Nanobody substitutions against Cas2

The target is the CRISPR-associated endoribonuclease Cas2: MDLLVTYDVETVTPRGQRRLRKVAKTCEAYGHRVQQSVFEVVCRETDKVRLVAALQEVIDPAQDTIRIYRLPAHALDDVEHLGKPRLIEPRGALVI

The starting nanobody, numbered sequentially rather than by an antibody scheme, is: AVQLQASGGGFVQPGGSLRLSCAASGFTDDVYPMNWFRQAPGKEREFVSEILIGVDVTYYADSVKGRFTISRDNSKNTVYLQMNSLRAEDTATYYCAKSKGYVGYGRREYYWGQGTQVTVSS

Predicted structure:
Amino acid sequence: MDLLVTYDVETVTPRGQRRLRKVAKTCEAYGHRVQQSVFEVVCRETDKVRLVAALQEVIDPAQDTIRIYRLPAHALDDVEHLGKPRLIEPRGALVI
Amino acid sequence: AVQLQASGGGFVQPGGSLRLSCAASGFTDDVYPMNWFRQAPGKEREFVSEILIGVDVTYYADSVKGRFTISRDNSKNTVYLQMNSLRAEDTATYYCAKSKGYVGYGRREYYWGQGTQVTVSS
């Protein structure tokens, strides 16, 4: 399945900054960063369940927001890129 | 090269406890998960537990939740599985694994350790 994961973490406090790092590392375990707070994830359902559980453990629901968009199949193969070239493809994990 | 060595298996009676260890070397990342899997004879390998090392977040299969605890040694590349209230159905070869990360999209690949046998029988 193809997912887009976006987050907005409170960063005014040191605790919030720590949560931001944890959210980012959690997303990195499952996908690729494409913007500062945006990850593309191509995974199995069991990986999504683990990702969601991990993010729920890390965030403060009173301060932080995460949105996970379930995309149509192969939507991440069909992304238009403007500006600075992308270094990592969503499928085929090749760094140039 | 990544090396994983699982140990601490043995024979134990139902209701007993065991602690498994997984010594890991040859990797420097703290992003990709360390896992425990198990395989009983005639069954497919199944997920047991996961730890995201960098954030210390854990996840458990429903069949072991509340009985097993995954942890790590902060000063060593060692992951533990504390298994309490063991049952006959926990009898299996236990494997530790390190995720290679996001490879081939939609596929998680692992470095696998040698298994350690856990036998729960009266």
């Amino acid at each position: 399945m193809d997912l887009l994961v976006t987050y907005d973490v409170e960063t005014v406090t040191p605790r919030g900054q720590r949560r931001l790092r944890k959210v980012a590392k959690t997303c990195e375990a499952y996908g690729h960063r494409v913007q500062q707070s945006v990850f593309e994830v191509v995974c199995r359902e069991t990986d999504k369940v683990r990702l969601v559980a991990a993010l729920q453990e890390v965030i403060d629901p009173a301060q932080d927001t995460i949105r996970i968009y379930r995309l149509p199949a192969h939507a991440l193969d069909d992304v238009e890129h403007l500006g600075k070239p992308r270094l990592i493809e969503p499928r085929g994990a090749l760094v140039i | 090269a990544v090396q994983l060595q699982a140990s601490g298996g043995g024979f134990v009676q139902p209701g007993g406890s065991l602690r498994l260890s997984c010594a890991a070397s040859g990797f420097t990342d703290d992003v990709y998960p360390m896992n425990w899997f198990r395989q009983a004879p005639g069954k497919e390998r199944e997920f047991v537990s996961e730890i995201l090392i960098g954030v210390d977040v854990t996840y458990y299969a429903d069949s072991v939740k509340g009985r097993f605890t995954i942890s790590r040694d902060n000063s060593k590349n060692t992951v533990y599985l504390q298994m309490n209230s063991l049952r006959a159905e926990d009898t299996a070869t236990y494997y530790c694994a390190k995720s290679k990360g996001y490879v081939g999209y939609g596929r998680r690949e692992y470095y696998w350790g040698q298994g350690t046998q856990v036998t729960v029988s009266s």

All structures here are computed rather than measured, as is every verdict on whether binding rises, falls or holds.

The first candidate carries G54E, G101P and R107E, and is predicted to bind better than the start. In CDR2, Gly54 only grazes target Lys25, whereas Glu54 forms a salt bridge with it, taking over from binder Asp30. In CDR3, Pro101 makes no lasting contact and Glu107 just reaches target Arg44. The new charge pair plausibly helps, though it is not tested alone. This becomes the template, the design on which further substitutions are made.

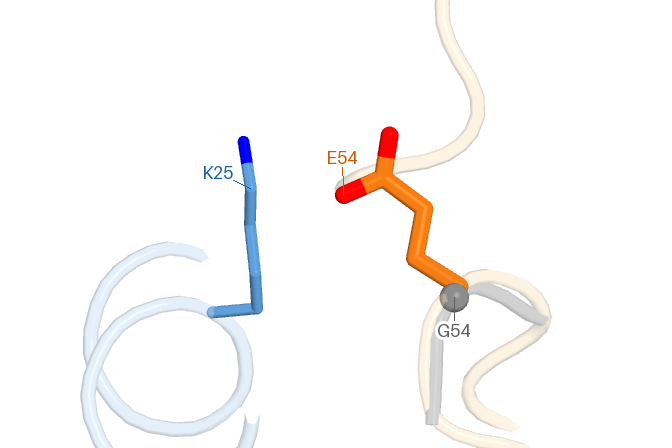
G54E beside target Lys25, with the old side chain gray, the new one orange and target residues blue. Here and below, any dashes link polar atoms that lie close in one sampled model; the text follows the consensus of the predictions, so the two can differ.

Combining E54G with R108G reduces predicted binding. The binder gives up the salt bridge to target Lys25, along with CDR3 Arg108's bridge to target Asp47 and its hydrogen bond to the target Ala29 backbone. Either loss could be responsible, and the template stays.

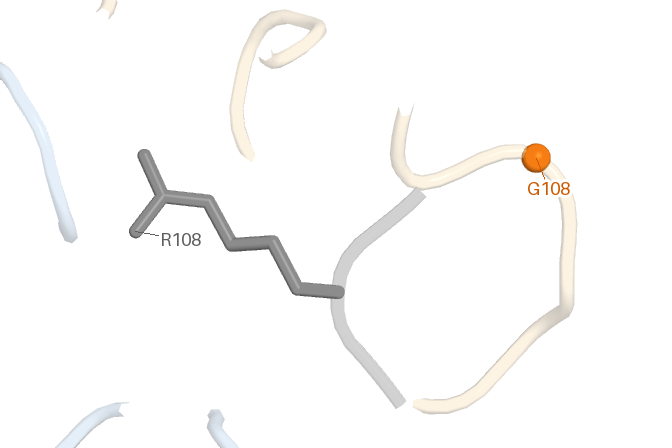
R108G, with no target residue near enough to draw.

T28L, G106W and R108Y together are disfavored by the calculation. Binder Tyr108 lies against target Asp47 but cannot pair with its charge, and Trp106 trades a backbone hydrogen bond to target Arg44 for contact with target Val42. CDR1 position 28 remains uninvolved. The nanobody shifts, perhaps to accommodate the new rings in CDR3.

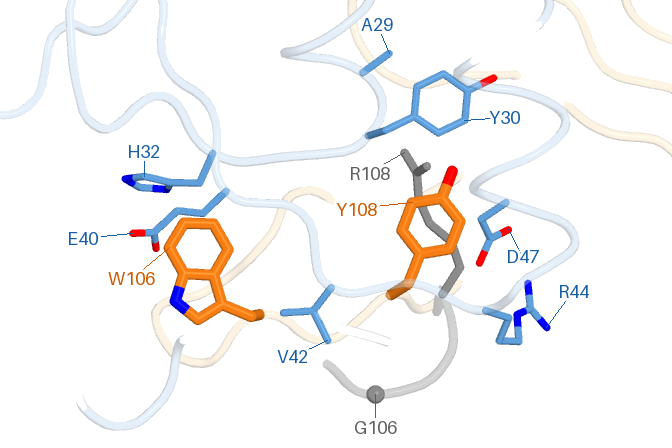
R108Y and G106W among target Ala29, Tyr30, Val42, Arg44 and Asp47.

With Y102D and G106S, predicted binding is improved. Binder Tyr102 rests on target Val42 and Cys43, while Asp102 instead hydrogen-bonds to target His32 and lies against target Arg91, a suitable neighbor for an acid. Ser106 loses the backbone bond to target Arg44, but binder Tyr105 now engages target His32 and Glu40. The gain may come from this rearrangement of CDR3 contacts. Both substitutions enter the template.

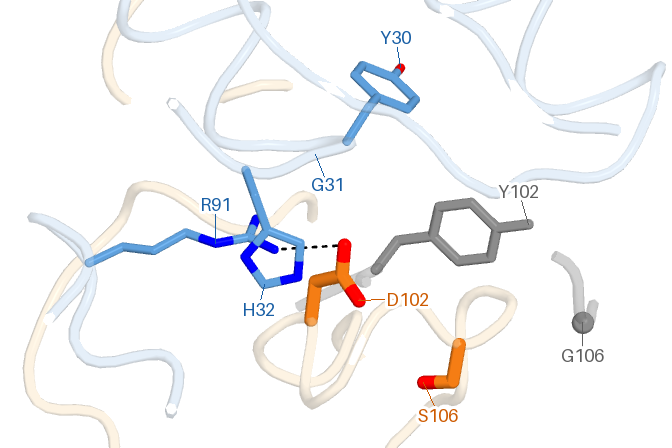
Y102D and G106S with target Tyr30, Gly31, His32 and Arg91.

A candidate with Y105G and R108E is predicted to bind worse. Glycine removes a ring that covers target His32, Glu40 and Val42 and hydrogen-bonds to target Glu40 and Arg86. Binder Glu108 puts an acid where arginine paired with target Asp47, and finds no stable partner. The binding position moves, and both losses probably contribute.

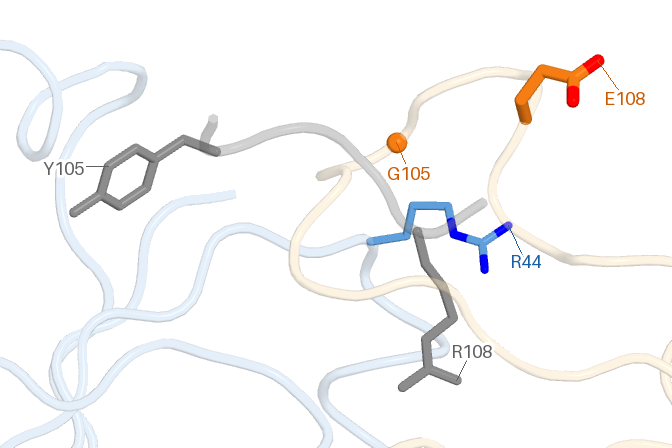
Y105G and R108E with target Arg44.

The calculation disfavors D102Y with E107R, which restores two starting residues. Binder Tyr102 exchanges the hydrogen bond to target His32 for one to the target Tyr30 backbone. Arg107 loses the contact that glutamate had with target Arg44, as might be expected of two positive side chains.

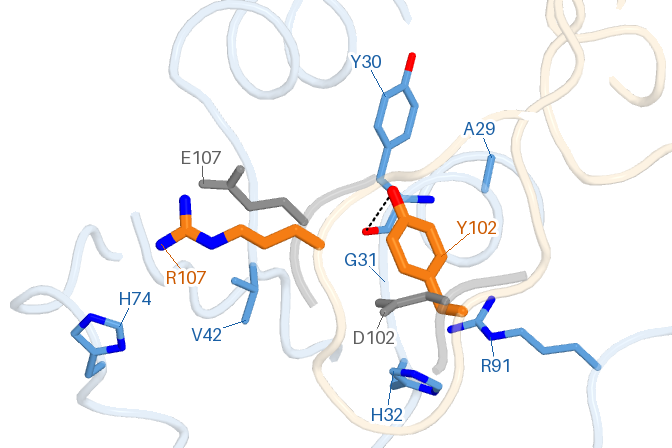
D102Y and E107R with nearby target residues, including Tyr30, His32, Val42 and Arg91.

P33M plus Y110L greatly reduces predicted binding. In CDR1, Met33 reaches target Tyr30 as well as Ala29, while CDR3 Leu110 loses tyrosine's faint contacts with target Arg44, Asp47 and Arg50. The nanobody shifts, and other contacts disappear, including binder Tyr105's hydrogen bond to target Glu40. A compact, rigid proline may seat better against this helix than a long methionine does.

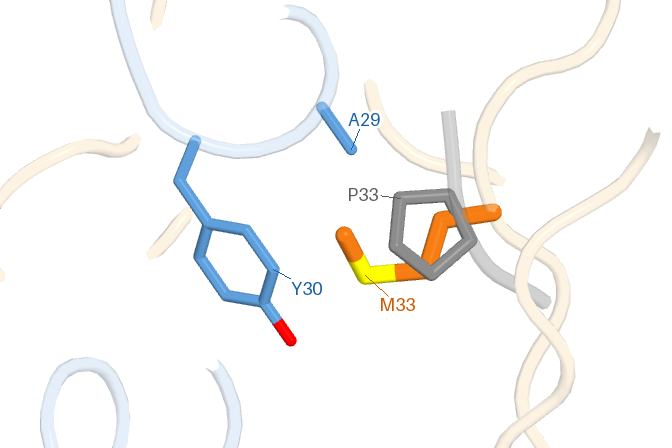
P33M beside target Ala29 and Tyr30.

Y59L and G104Q leave predicted binding essentially unchanged. CDR2 Leu59 covers target Arg50 and Ala53 as tyrosine does, and adds Ala54, suggesting that nonpolar surface matters more here than the ring. CDR3 Gln104 has no consistent partner. Neither substitution is kept.

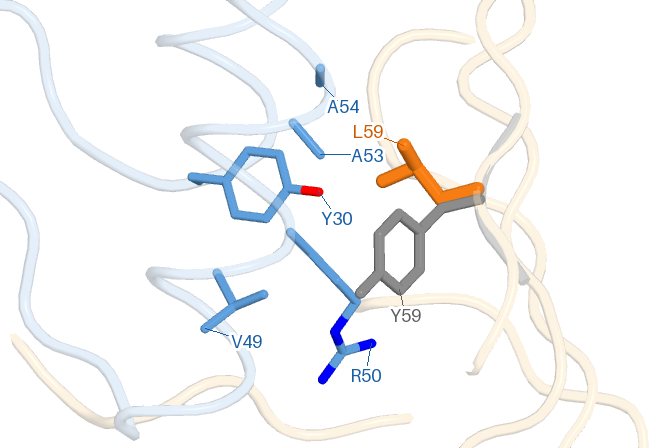
Y59L with target Tyr30, Val49, Arg50, Ala53 and Ala54.

N35D with E107L is favored by the calculation. In CDR1, Asp35 turns a marginal contact with target Arg50 into a salt bridge. Leu107 spreads over target Val42, Cys43 and Arg44, and binder Leu52 gains contact with target Tyr30. Charge pairing, nonpolar burial or both could explain the gain, and this candidate becomes the template.

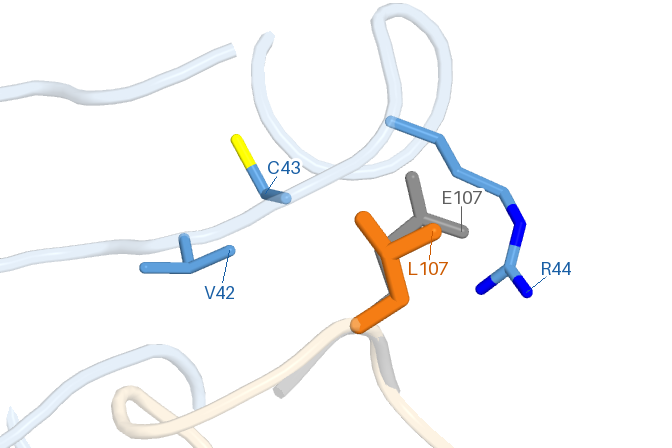
E107L beside target Val42, Cys43 and Arg44.

Predicted binding is about the same with D102I and S106N. In this template Asp102 only skims target Pro90, while Ile102 settles against target Tyr30 and His32. Position 106 stays peripheral. Gains may be offset by contacts lost at binder Pro33 and Leu52, and the template is retained.

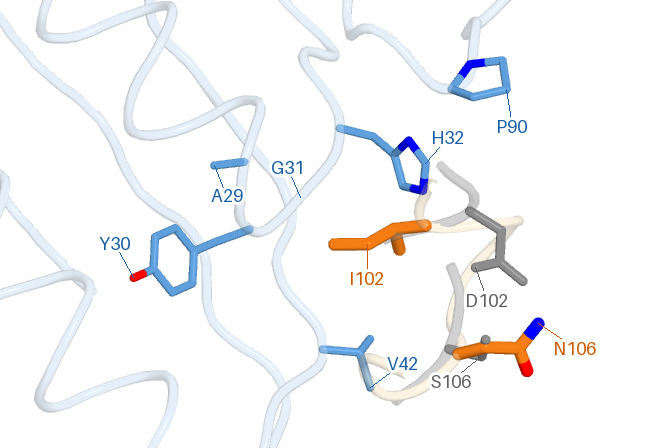
D102I and S106N with target Ala29, Tyr30, Gly31, His32, Val42 and Pro90.

The candidate bearing D29Y and E54W is predicted to bind much worse. Binder position 29 stays off the interface. Trp54 covers target Lys25, Thr26 and Ala29 and hydrogen-bonds to Thr26, but the Lys25 salt bridge is gone, and binder Val31 and Leu52 lose contacts on the same helix. The large ring seems to gain its contacts at its neighbors' expense.

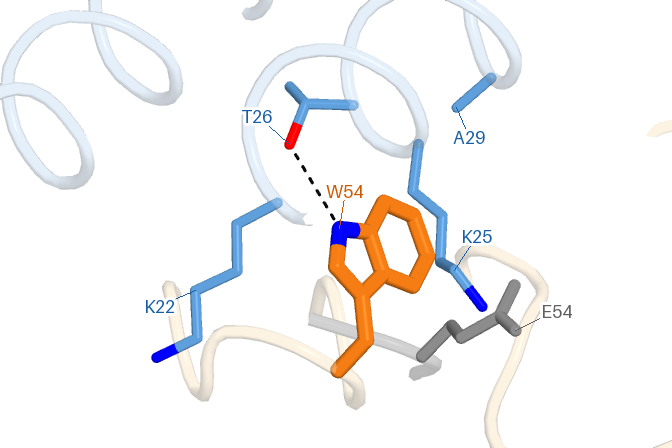
E54W beside target Lys22, Lys25, Thr26 and Ala29.

D35Q, L52W and V55W are strongly disfavored as a set. In the template, Asp35 pairs with target Arg50, CDR2 Leu52 nestles among target Thr26, Ala29 and Tyr30, and Val55 lies along target Lys22 and Lys25. The candidate cannot be placed reliably, so crowding by the tryptophans and loss of the charge are only possible explanations.

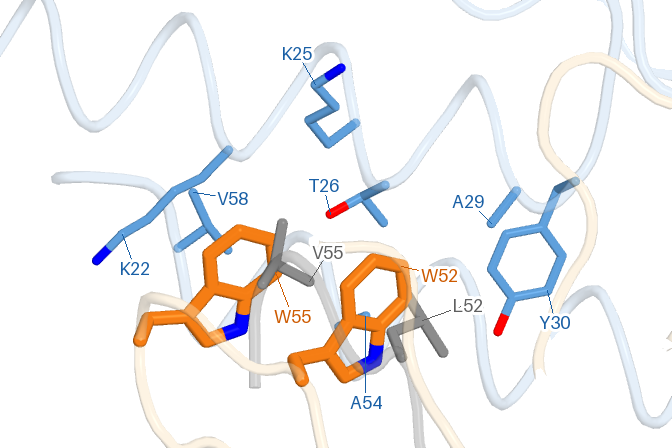
L52W and V55W with target residues including Lys22, Lys25, Thr26, Ala29 and Tyr30.

Predicted binding drops sharply with D29S and Y32W, both in CDR1. Binder position 29 has no stable contact either way. Trp32 loses tyrosine's light touch on target Glu28, Ala29 and Pro90, and binder Val31 leaves target Glu28. These small changes do not explain so large a drop.

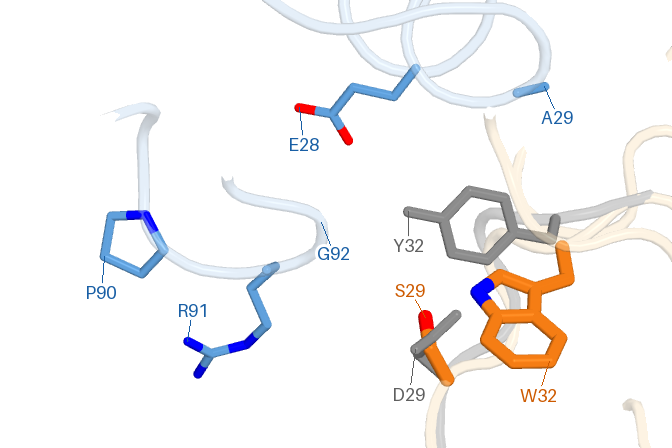
Y32W and D29S with target Glu28, Ala29, Pro90, Arg91 and Gly92.

L52F together with L107E is predicted to bind far worse. Binder Phe52 keeps target Thr26 and Ala29 but loses Tyr30, and Glu107 loses target Val42. The salt bridge from binder Arg108 to target Asp47 also goes, although binder Asp56 gains one with target Lys22. A flat ring may fit this spot less well than branched leucine.

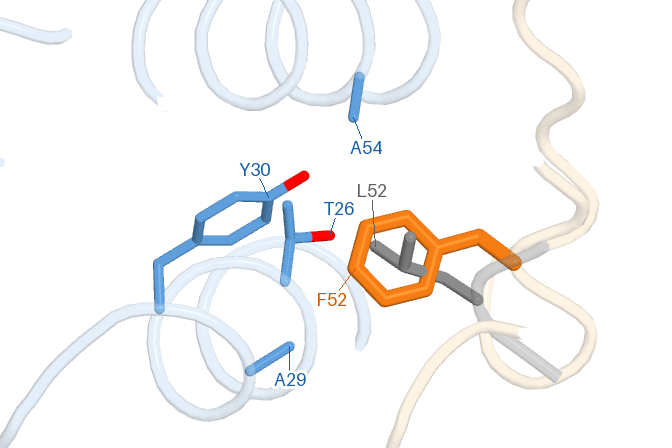
L52F among target Thr26, Ala29, Tyr30 and Ala54.

Pairing G104N with L107E improves predicted binding. Binder Glu107 now forms a salt bridge with target Arg44, while Asn104 gives up glycine's backbone bond to target His32. Binder Val31, Tyr32 and Glu50 gain contacts, and the losses include Asp35's bridge to target Arg50, so the source of the net gain is uncertain. Since L107E is acceptable here, L52F is the likelier culprit in the previous candidate. G104N and L107E join the template.

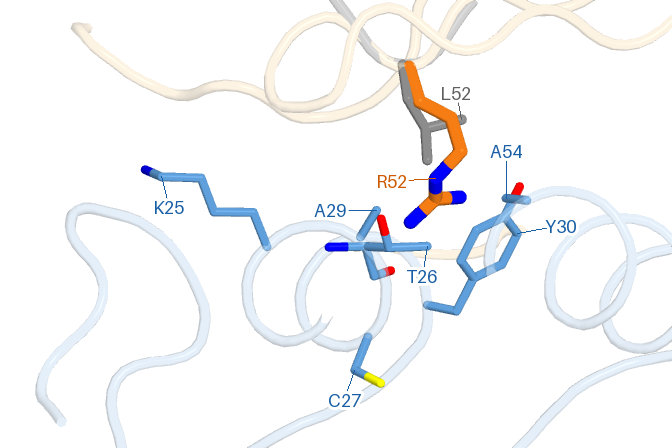
L52R among target Lys25, Thr26, Ala29 and Tyr30.

Between those two candidates in the order of testing, and so built on the template that still has Gly104 and Leu107, comes one with L52R, P101A and R108G, which the calculation strongly disfavors. It yields no dependable placement. It puts a charge into Leu52's largely nonpolar niche, removes Pro101's faint contact with target Pro90, and strips the Arg108 side chain from target Tyr30 and Asp47. These effects cannot be separated, and the template carried onward is the one with G104N and L107E.

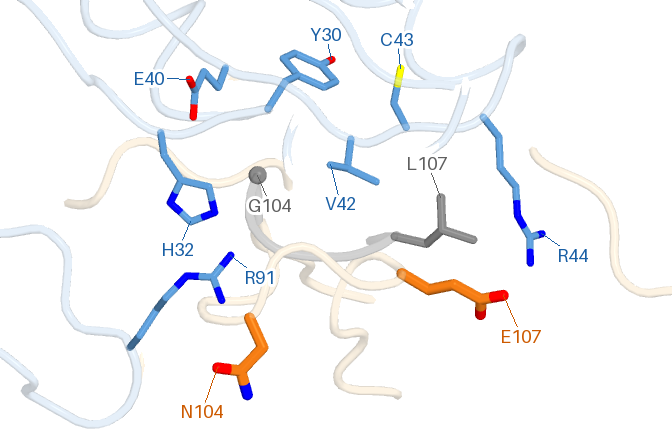
L107E and G104N with target residues including His32, Val42, Cys43 and Arg44.

With V31I, L52R and P101G, predicted binding is greatly reduced. In this template, Val31 touches target Lys25 and Glu28, Leu52 meets target Tyr30, and Pro101 lies along target Ala29 through His32. No trustworthy complex emerges for the candidate. Arg52 is again a suspect, but replacing a well-seated proline with flexible glycine could also be costly.

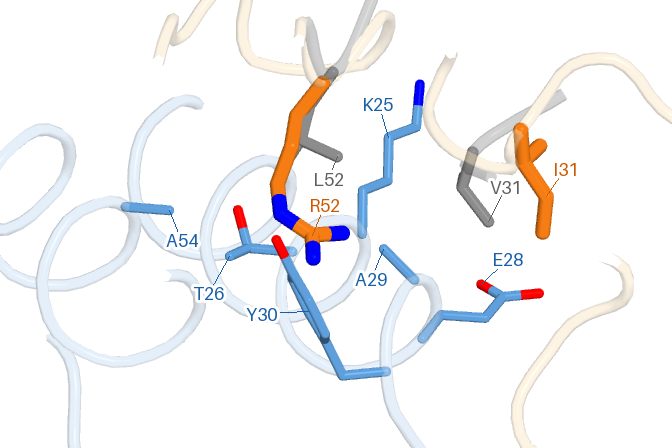
L52R and V31I overlaid on the template's pose, with target Lys25, Thr26, Glu28, Ala29, Tyr30 and Ala54.

V55E and V103K are heavily disfavored by the calculation. Binder Val55 lies against target Lys22 and Lys25, and Val103 against target Pro90. The candidate's placement is too uncertain to show new contacts. An acid near lysines looks attractive, but the valines may serve by covering nonpolar surface, including the lysines' hydrocarbon stems.

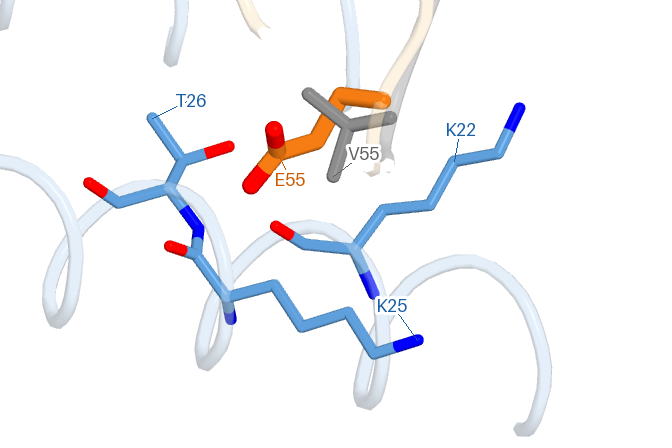
V55E overlaid on the template's pose, beside target Lys22, Lys25 and Thr26.

E54Y with Y105R is predicted to bind worse. Binder Tyr54 touches target Lys25 without a salt bridge. Arg105 pairs with target Glu40 but forfeits tyrosine's broad contact with target His32, Val42 and Leu76. The new charge pair apparently does not repay these losses.

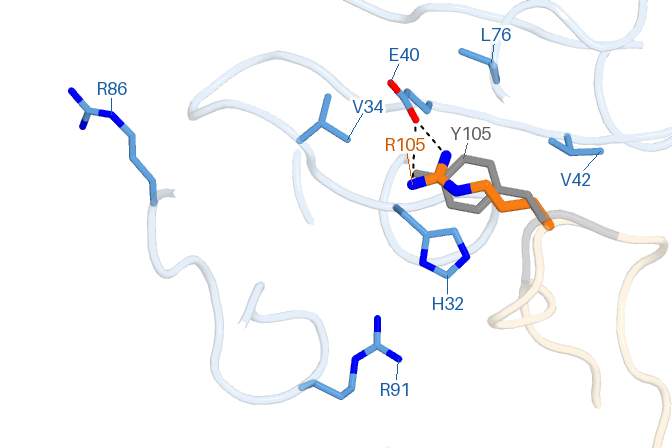
Y105R with target residues including His32, Glu40, Val42 and Leu76.

The best design overall is the template formed by adding G104N and L107E. It differs from the start by N35D, G54E, G101P, Y102D, G104N, G106S and R107E, and is predicted to bind far better: AVQLQASGGGFVQPGGSLRLSCAASGFTDDVYPMDWFRQAPGKEREFVSEILIEVDVTYYADSVKGRFTISRDNSKNTVYLQMNSLRAEDTATYYCAKSKPDVNYSEREYYWGQGTQVTVSS

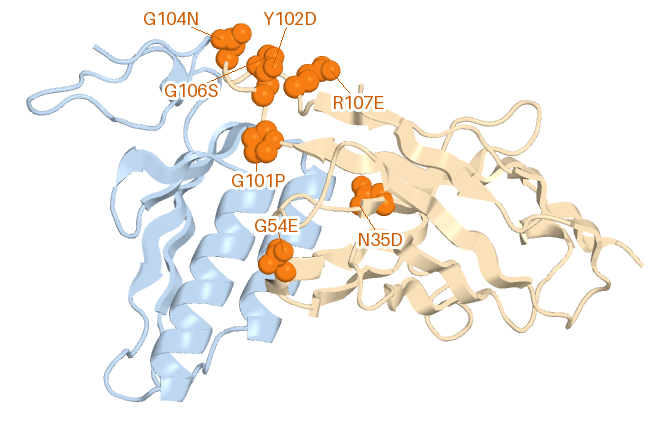
The final complex, with the target pale blue, the binder pale orange and side chains that differ from the start as orange spheres.

Against this target, the predictions favor matched charges around snug nonpolar contacts, though every substitution was tested in company and individual roles remain inferences. Binder Glu54 pairs with target Lys25, Glu50 with target Arg50, and Glu107 with target Arg44, although leucine also serves at 107. Arginine is preferred at binder position 108, where it ends up against target Tyr30 and bonded to the Ala29 backbone.

Along the target helix from Lys22 to Tyr30, the calculation favors keeping binder Val31, Tyr32, Pro33, Leu52 and Val55. Binder Phe47, Val57 and Tyr59 cover the helix bearing target Arg50, with leucine tolerated at 59. In CDR3, Pro101 follows target Ala29 through His32, and Tyr105 offers both a ring for target His32 and Val42 and a hydrogen bond to target Glu40. Binder position 102 accepts aspartate or isoleucine.

The predictions argue against bulkier or charged residues at binder positions 52 and 55, larger ones at 32 and 33, and removing Glu54, Tyr105 or Arg108. Extra contact from one big side chain is a poor guide to predicted binding when it comes with a lost salt bridge or unseated neighbors.